Client: The target is a calcineurin-like phosphoesterase domain-containing protein from Pentapetalae, possibly one domain of it. I have its sequence and a 91-residue minibinder to start from.
Target: MSALLYGPPGPYSILKIQSLDGRAYYDFSPVPEYRFVVLDAYDISAIGWPQDHPKTLEAMKILREKNPNENKNSPTGMEGLERRFLMFNGGIGREQMEWLDGVLLEATKKKQKVVVCCHLPLDAGAASEKGLLWNYDEAMNLIHRYNCVKVCLAGHYHKGGYSIDSHGIHHRIIEAALECPLGTNAFGHIDAYDDRLSLVGTDRMKSTDMHFYPTS
Starting binder, the first template: GVDPLDARFIVFNIDDPSTRRAVAPTEAERRAYRADDSDDPDAVAFRFYAAIARSLVRELEAAGRSVDDLVLVVEGPDGGVQNPLFLNDHR

Predicted starting complex, target first:
Amino acid sequence: MSALLYGPPGPYSILKIQSLDGRAYYDFSPVPEYRFVVLDAYDISAIGWPQDHPKTLEAMKILREKNPNENKNSPTGMEGLERRFLMFNGGIGREQMEWLDGVLLEATKKKQKVVVCCHLPLDAGAASEKGLLWNYDEAMNLIHRYNCVKVCLAGHYHKGGYSIDSHGIHHRIIEAALECPLGTNAFGHIDAYDDRLSLVGTDRMKSTDMHFYPTS
Amino acid sequence: GVDPLDARFIVFNIDDPSTRRAVAPTEAERRAYRADDSDDPDAVAFRFYAAIARSLVRELEAAGRSVDDLVLVVEGPDGGVQNPLFLNDHR
């Protein structure tokens, strides 16, 4: 199975319009053996909703608690993983986490290989701390309870990146798209196999083979 | 982006957004913004917003009002938040 990569959308963008029910997170199974899960990294965010929306208020409270700077886009003086608490990032809310849990349970029952897509990186080994999802640890704790997730794709960090986490999950950060010529919005494609996912890049995107452990 | 001089500034209690009200920059703050010739427009804009927040803190505390739960927001094009400034940080 092959699919074109579209690149992760920007932090404000159209993600919240892509599902049938208006949610910016969704899943689909293009073949029986695979499930793609698209997370909304800006579910709890200061930049994804109107100013008086409950999720905006929740995000502002997180920034007030976690970022001591007057400018909430500044990581100055912050250390390590705390540097992720920047206004241009976001987090996954409780409803989305419950949905993700249900999706991964179903995918496990169907013996599917899952690819998780999240605009913000989920693993510090693949990207700078400043780019991580606010609650990347909560999301990965949930994901690690299952064996079905093989790959997490992300963007946000234009240099790209790659790591394999402690549970054997591949984390691949896709290089930022610069303004592309007409007809070249795809930065490569994915070839899906029984035992691996191959990211086949063009020009600026590096090709990556991501071999899975054998499934039970 | 919205020109900072044309932006709307809204203050409210973060625990009670029904308290939202508009805030206007002073003419002195507008002049300071125009006179700021730094070549970093984001820093210039933030200094302007911070000056507005500090003036609001002075006004409210002079009136005996707490600023502990108040946030000043710069309203974006779709009614979103561009720069939350917590008044407690701008004493």
Every structure here is a computed model, and every binding effect is judged in silico from how a model scores the interface, not measured. First, characterise the effect of I10→F + I14→L on binding to the target.

Consultant: Binding is predicted to improve, so this mutant becomes the template. Residue 10 is in the binder's first strand, where isoleucine only grazes the target's Q51; phenylalanine packs against it. Residue 14 is in the loop that follows. Isoleucine there covers the target's M60 and K61, and leucine covers those and L57 as well. The binder's V73 also gains contact with Q51. A broader nonpolar surface probably helps, but the edits came together, so neither can take the credit alone.

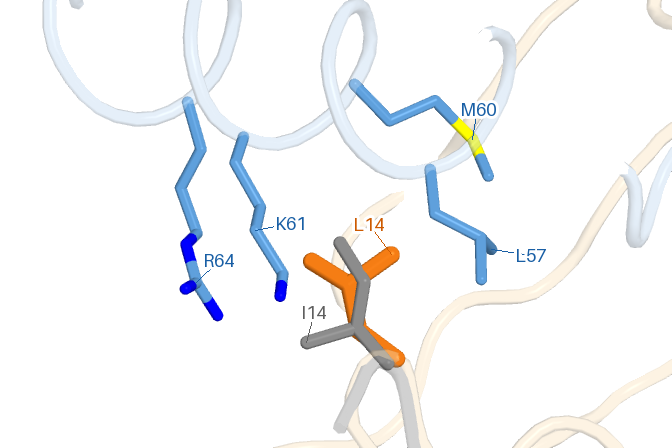
I14→L beside the target's L57, M60, K61 and R64, with the old side chain in gray, the new one in orange and the target in blue. Throughout, dashed lines are the polar contacts of just the one model drawn; a bond that most other predictions lack is treated as absent in the text.

Client: Which direction does the predicted affinity move with G80→L + H90→F?

Consultant: Downward, and by a large margin, so the template stays. Both residues are in binder loops. In the template, G80 lightly touches the target's W49 and Q51, while H90 packs against E70. For the mutant, the model finds no placement it trusts, so there are no new contacts to read. Leucine puts bulk where glycine has none, which may be hard to fit, but this pair can't show which edit does the harm.

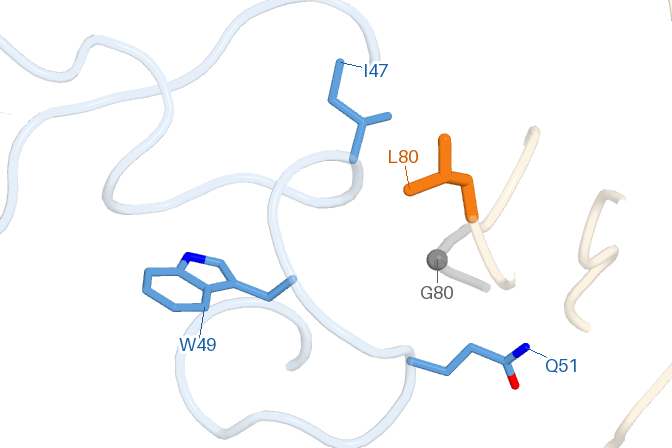
G80→L laid onto the template's pose, near the target's I47, W49 and Q51.

Client: Is the P84→V + F86→Y mutant going to bind the target worse?

Consultant: Yes, far worse, by prediction, and the template is kept. Both positions are in the binder's third strand. P84 packs on the target's M60, K72 and M87, and F86 on M60, R64 and K72. With both changed, the predicted complex is no longer reliable. Tyrosine adds a polar hydroxyl to a side chain that was purely nonpolar, a possible cost, but the two edits aren't separated here.

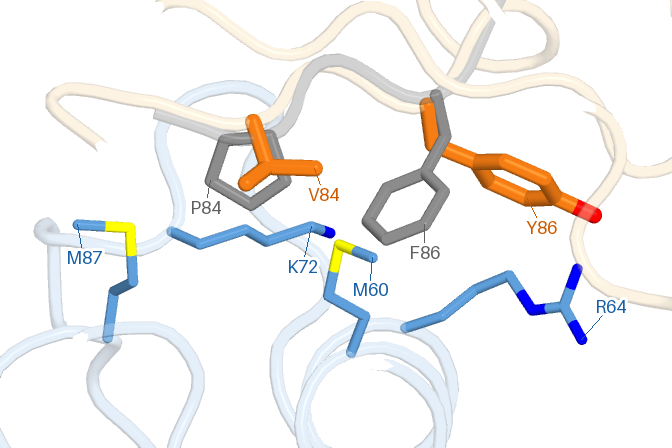
P84→V and F86→Y laid onto the template's pose, with the target's M60, R64, K72 and M87.

Client: Characterise the effect of H90→F by itself.

Consultant: Binding is predicted to suffer badly, and the template doesn't change. H90, near the binder's C-terminal end, rests against the target's E70. With phenylalanine there, the model can't place the binder with confidence. The contacts don't explain why one ring in place of another should cost so much. The result does show that this edit is enough to spoil this template without G80→L, whose own effect remains unknown.

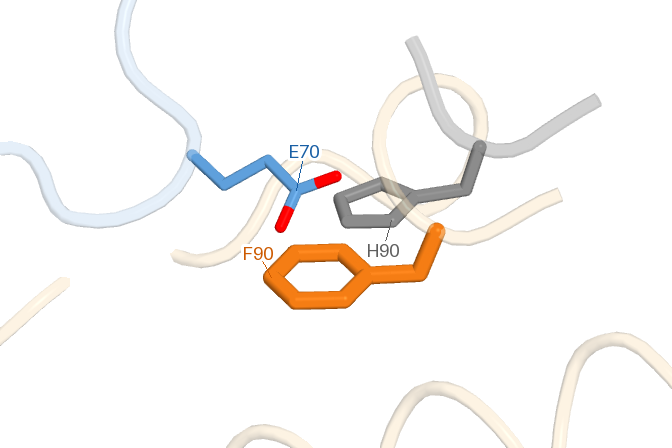
H90→F beside the target's E70.

Client: And F86→Y alone, with P84 left in place: which way does the affinity go?

Consultant: Sharply downward, according to the model, so the template still stands. F86 lies across the target's M60 and the side chains of R64 and K72. Once it is tyrosine, no dependable pose comes back. The two side chains differ only by a hydroxyl, so the likely problem is a polar group placed in a packed, largely nonpolar contact. This edit is sufficient to account for the loss seen with the pair, though P84→V hasn't yet been judged separately.

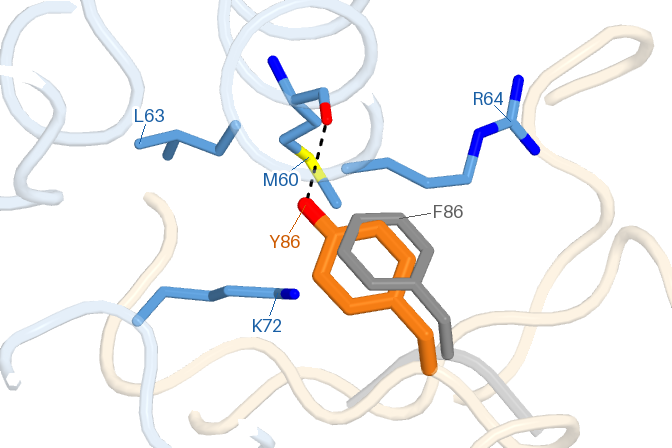
F86→Y with the target's M60, L63, R64 and K72.

Client: Is the D89→M mutant going to bind worse?

Consultant: Yes, much worse, as modelled, and it isn't carried forward. D89 is in the binder's C-terminal loop, where it forms a salt bridge with the target's K72. Methionine has no charge to offer that lysine, which is the probable reason for the loss. The model gives no trustworthy arrangement for the mutant, so what methionine would touch instead is unknown.

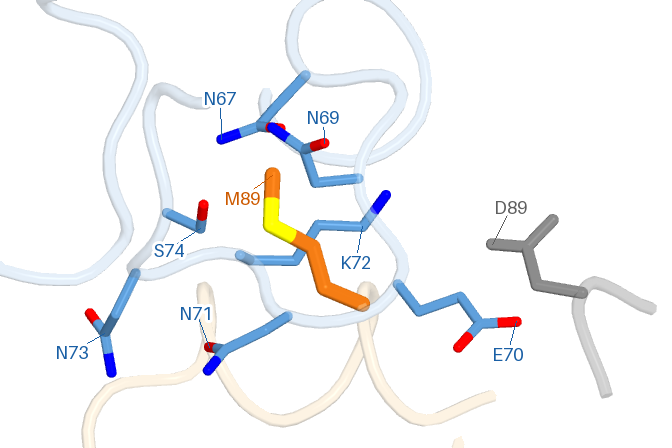
D89→M laid onto the template's pose, around the target's N67, N69, E70, N71, K72, N73 and S74.

Client: Characterise the effect of P84→V without the tyrosine.

Consultant: Binding is predicted to improve, and this mutant is the new template. Valine keeps the contacts with the target's M60 and M87 but gives up the one with K72. Nearby, three binder residues gain contacts: V81 with A46, N83 with M87, and D89 with E70. Valine generally suits a strand better than proline, which may let this edge of the binder settle more closely. It also makes F86→Y the likelier culprit in the earlier pair.

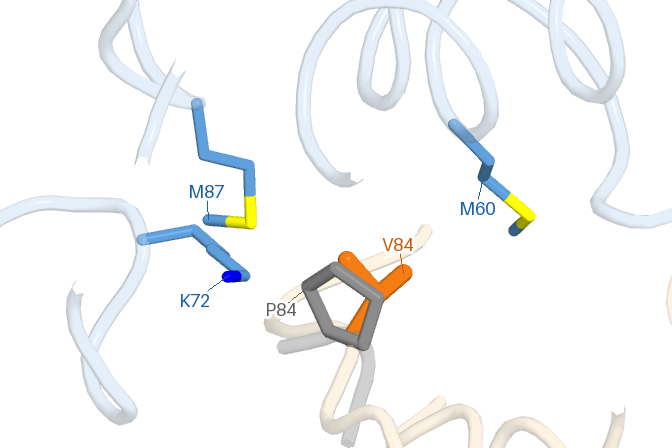
P84→V with the target's M60, K72 and M87.

Client: Which direction does the affinity move with V84→W + D89→Y?

Consultant: Strongly downward, in the model's estimate, so V84 and D89 both stay in the template. V84 packs on the target's M60 and M87. D89 touches E70 and keeps its salt bridge with K72. The mutant yields no reliable complex. Tyrosine lacks aspartate's negative charge, and losing that was also costly with methionine, so D89→Y is a reasonable suspect. Tryptophan's bulk at 84 could contribute too; the pair leaves that open.

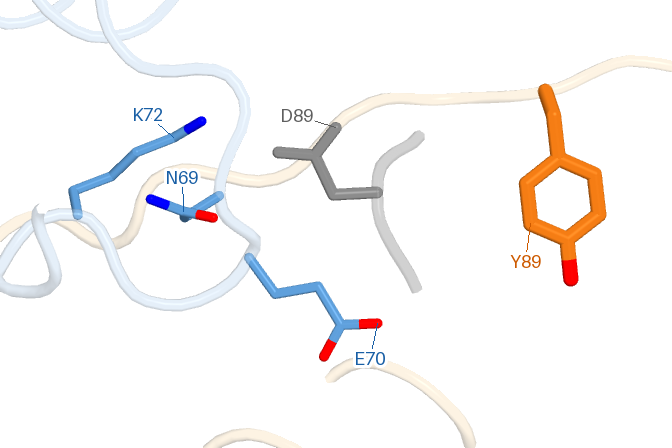
D89→Y laid onto the template's pose, near the target's N69, E70 and K72.

Client: Is the F46→N mutant going to bind the target worse?

Consultant: Yes, far worse, by prediction, and the template remains. F46, on the binder's second helix, packs against the target's E70 and N71. Asparagine loses E70 and only skims N71. Elsewhere the binder gains something: L14 reaches R64, and D15 forms a salt bridge with that same arginine. Those gains evidently don't make up the difference. Asparagine is smaller and polar, so it probably can't replace the broad contact of the aromatic ring.

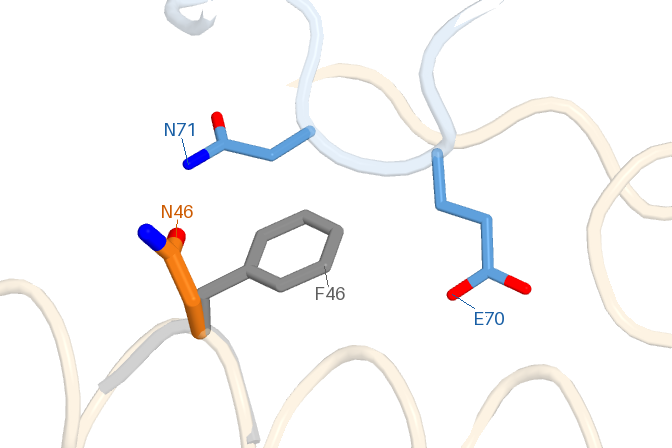
F46→N with the target's E70 and N71.

Client: Characterise the effect of Q82→M.

Consultant: Binding is predicted to suffer heavily, and the template is unchanged. Q82 is in the third strand and makes only slight contact with the target's M87, so little direct contact is at stake. Even so, the model finds no convincing pose with methionine there. The contacts don't account for a loss of this size.

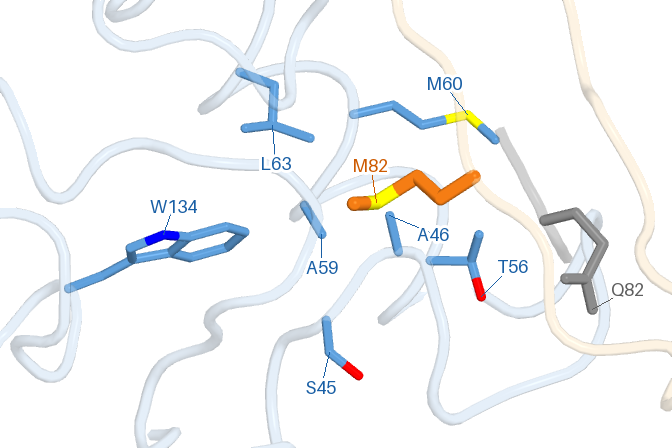
Q82→M laid onto the template's pose, around the target's S45, A46, T56, A59, M60, L63 and W134.

Client: Which way does the affinity go with E75→S?

Consultant: Well down, as computed, so E75 stays. It is in the binder's second strand and hydrogen-bonds to the target's Q51. Serine is polar too, but its side chain is much shorter and probably can't reach as glutamate does. That remains an inference, because the mutant has no confident structure in which to check the bond.

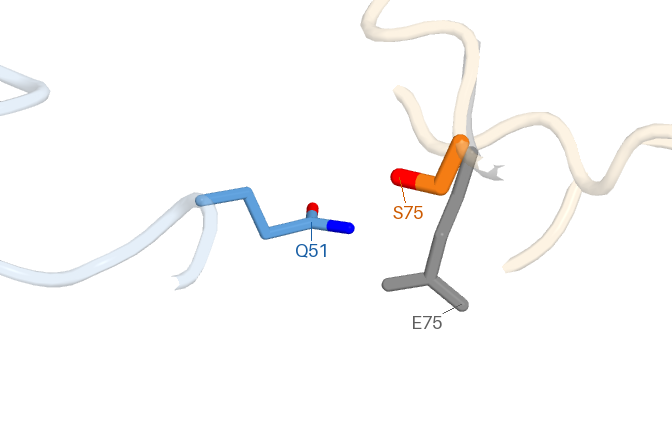
E75→S laid onto the template's pose, beside the target's Q51.

Client: Is E75→P going to bind worse?

Consultant: Yes, again far worse in the predictions, and the template is kept. The same hydrogen bond to the target's Q51 is at stake. Proline's side chain has no polar group with which to form it, which is the simplest explanation. Here too, the model offers no pose firm enough to show what replaces that contact.

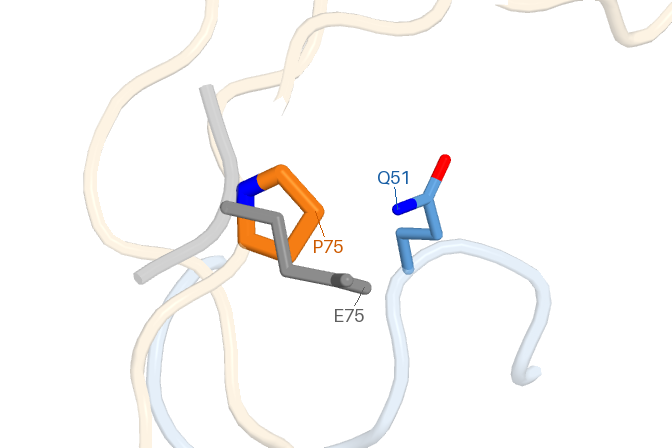
E75→P laid onto the template's pose, beside the target's Q51.

Client: Characterise the effect of V84→L.

Consultant: Binding is predicted to be essentially unaltered, so valine stays in the template. Leucine packs on the same two target residues, M60 and M87. Both side chains are nonpolar and similar in size, so this spot apparently accepts either.

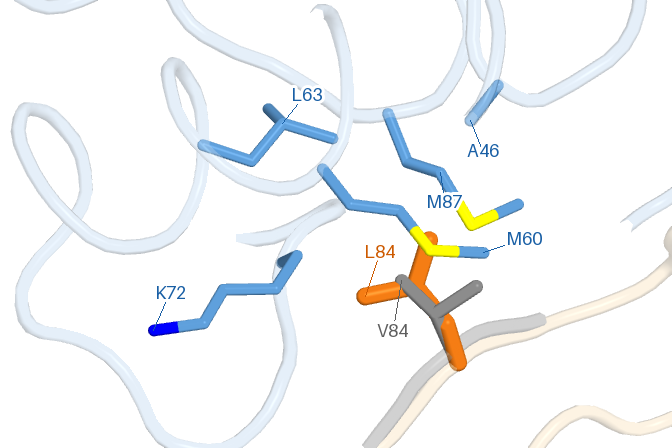
V84→L with the target's A46, M60, L63, K72 and M87.

Client: Which direction does the affinity move with R54→Q?

Consultant: Nowhere much, the model suggests, and the template keeps its arginine. R54, on the second helix, forms a salt bridge with the target's E70. Glutamine has no charge and makes no lasting contact with the target. Since the ranking hardly changes, that salt bridge seems to add little here, perhaps because F46, D89 and H90 also touch E70.

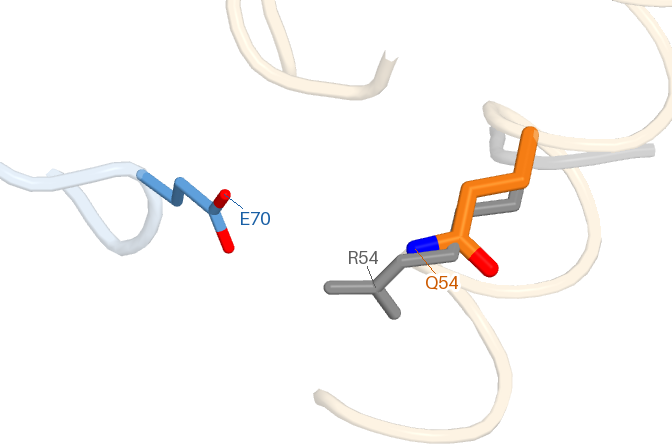
R54→Q beside the target's E70.

Client: Now H90→F once more, on the template that carries V84. Is it going to bind worse?

Consultant: No, better, by prediction, and the mutant becomes the template. Phenylalanine packs on the target's E70, just as histidine did, so the listed contacts don't explain the gain. The same edit did badly when residue 84 was proline, and that residue is the only difference between the two templates. The effect of H90→F therefore appears to depend on its surroundings.

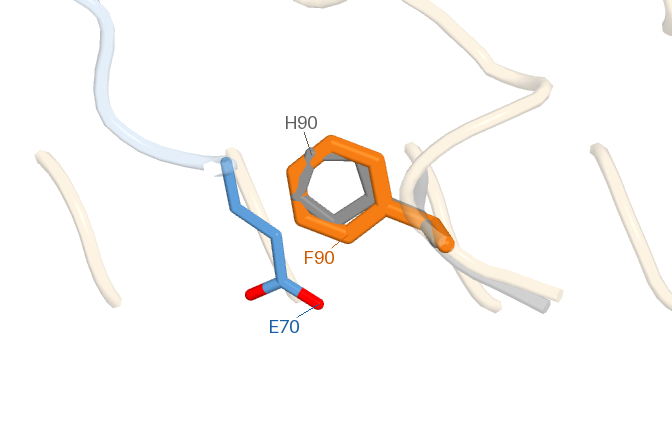
H90→F beside the target's E70.

Client: Which design is the best overall, then?

Consultant: This last one. It carries I10→F, I14→L, P84→V and H90→F, and is predicted to bind far better than the starting binder, with a confidently modelled interface.
Final binder: GVDPLDARFFVFNLDDPSTRRAVAPTEAERRAYRADDSDDPDAVAFRFYAAIARSLVRELEAAGRSVDDLVLVVEGPDGGVQNVLFLNDFR

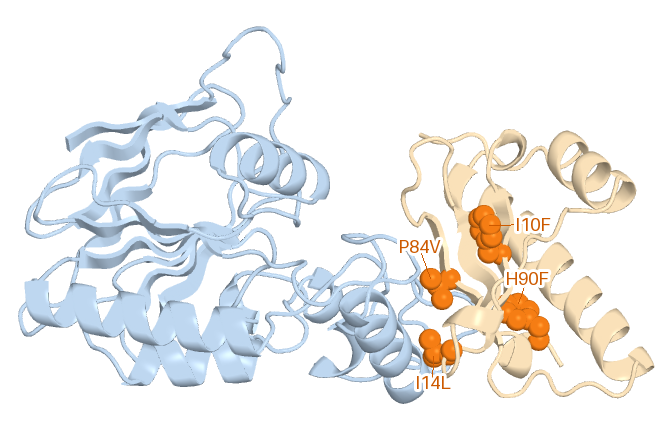
The whole final complex, with the target in pale blue, the binder in pale orange and the side chains that differ from the start as orange spheres.

Client: What does this target want from a binder?

Consultant: The predictions favor a nonpolar surface over the target's L57 and M60, bordered by charges that pair with its lysines and arginine. F12, L14, V84 and F86 supply most of that surface. Position 84 takes valine or leucine equally well, and valine is preferred to proline. Position 86 should stay phenylalanine, since tyrosine is predicted to be costly, at least while 84 is proline. Leucine at 14 and phenylalanine at 10 look favorable, but they were only tried together.

Around the target's Q51, the model favors keeping E75, as neither serine nor proline replaces it. F10, V73 and R20 also contact Q51.

For charge, D89 should remain acidic to face K72: methionine fails there, and tyrosine fails alongside another edit. D15 pairs with K61 and D69 with R64, but neither was varied, so their value is inferred from contacts alone.

Near E70 and N71, an aromatic at 46 is favored over small, polar asparagine. Phenylalanine at 90 helps with valine at 84, but not with proline there. The charge on R54 looks dispensable.

As for what to avoid, Q82→M is predicted to be harmful for reasons the contacts don't reveal. Leucine at 80 and tryptophan at 84 appeared only in failing pairs, so they call for caution, not a verdict.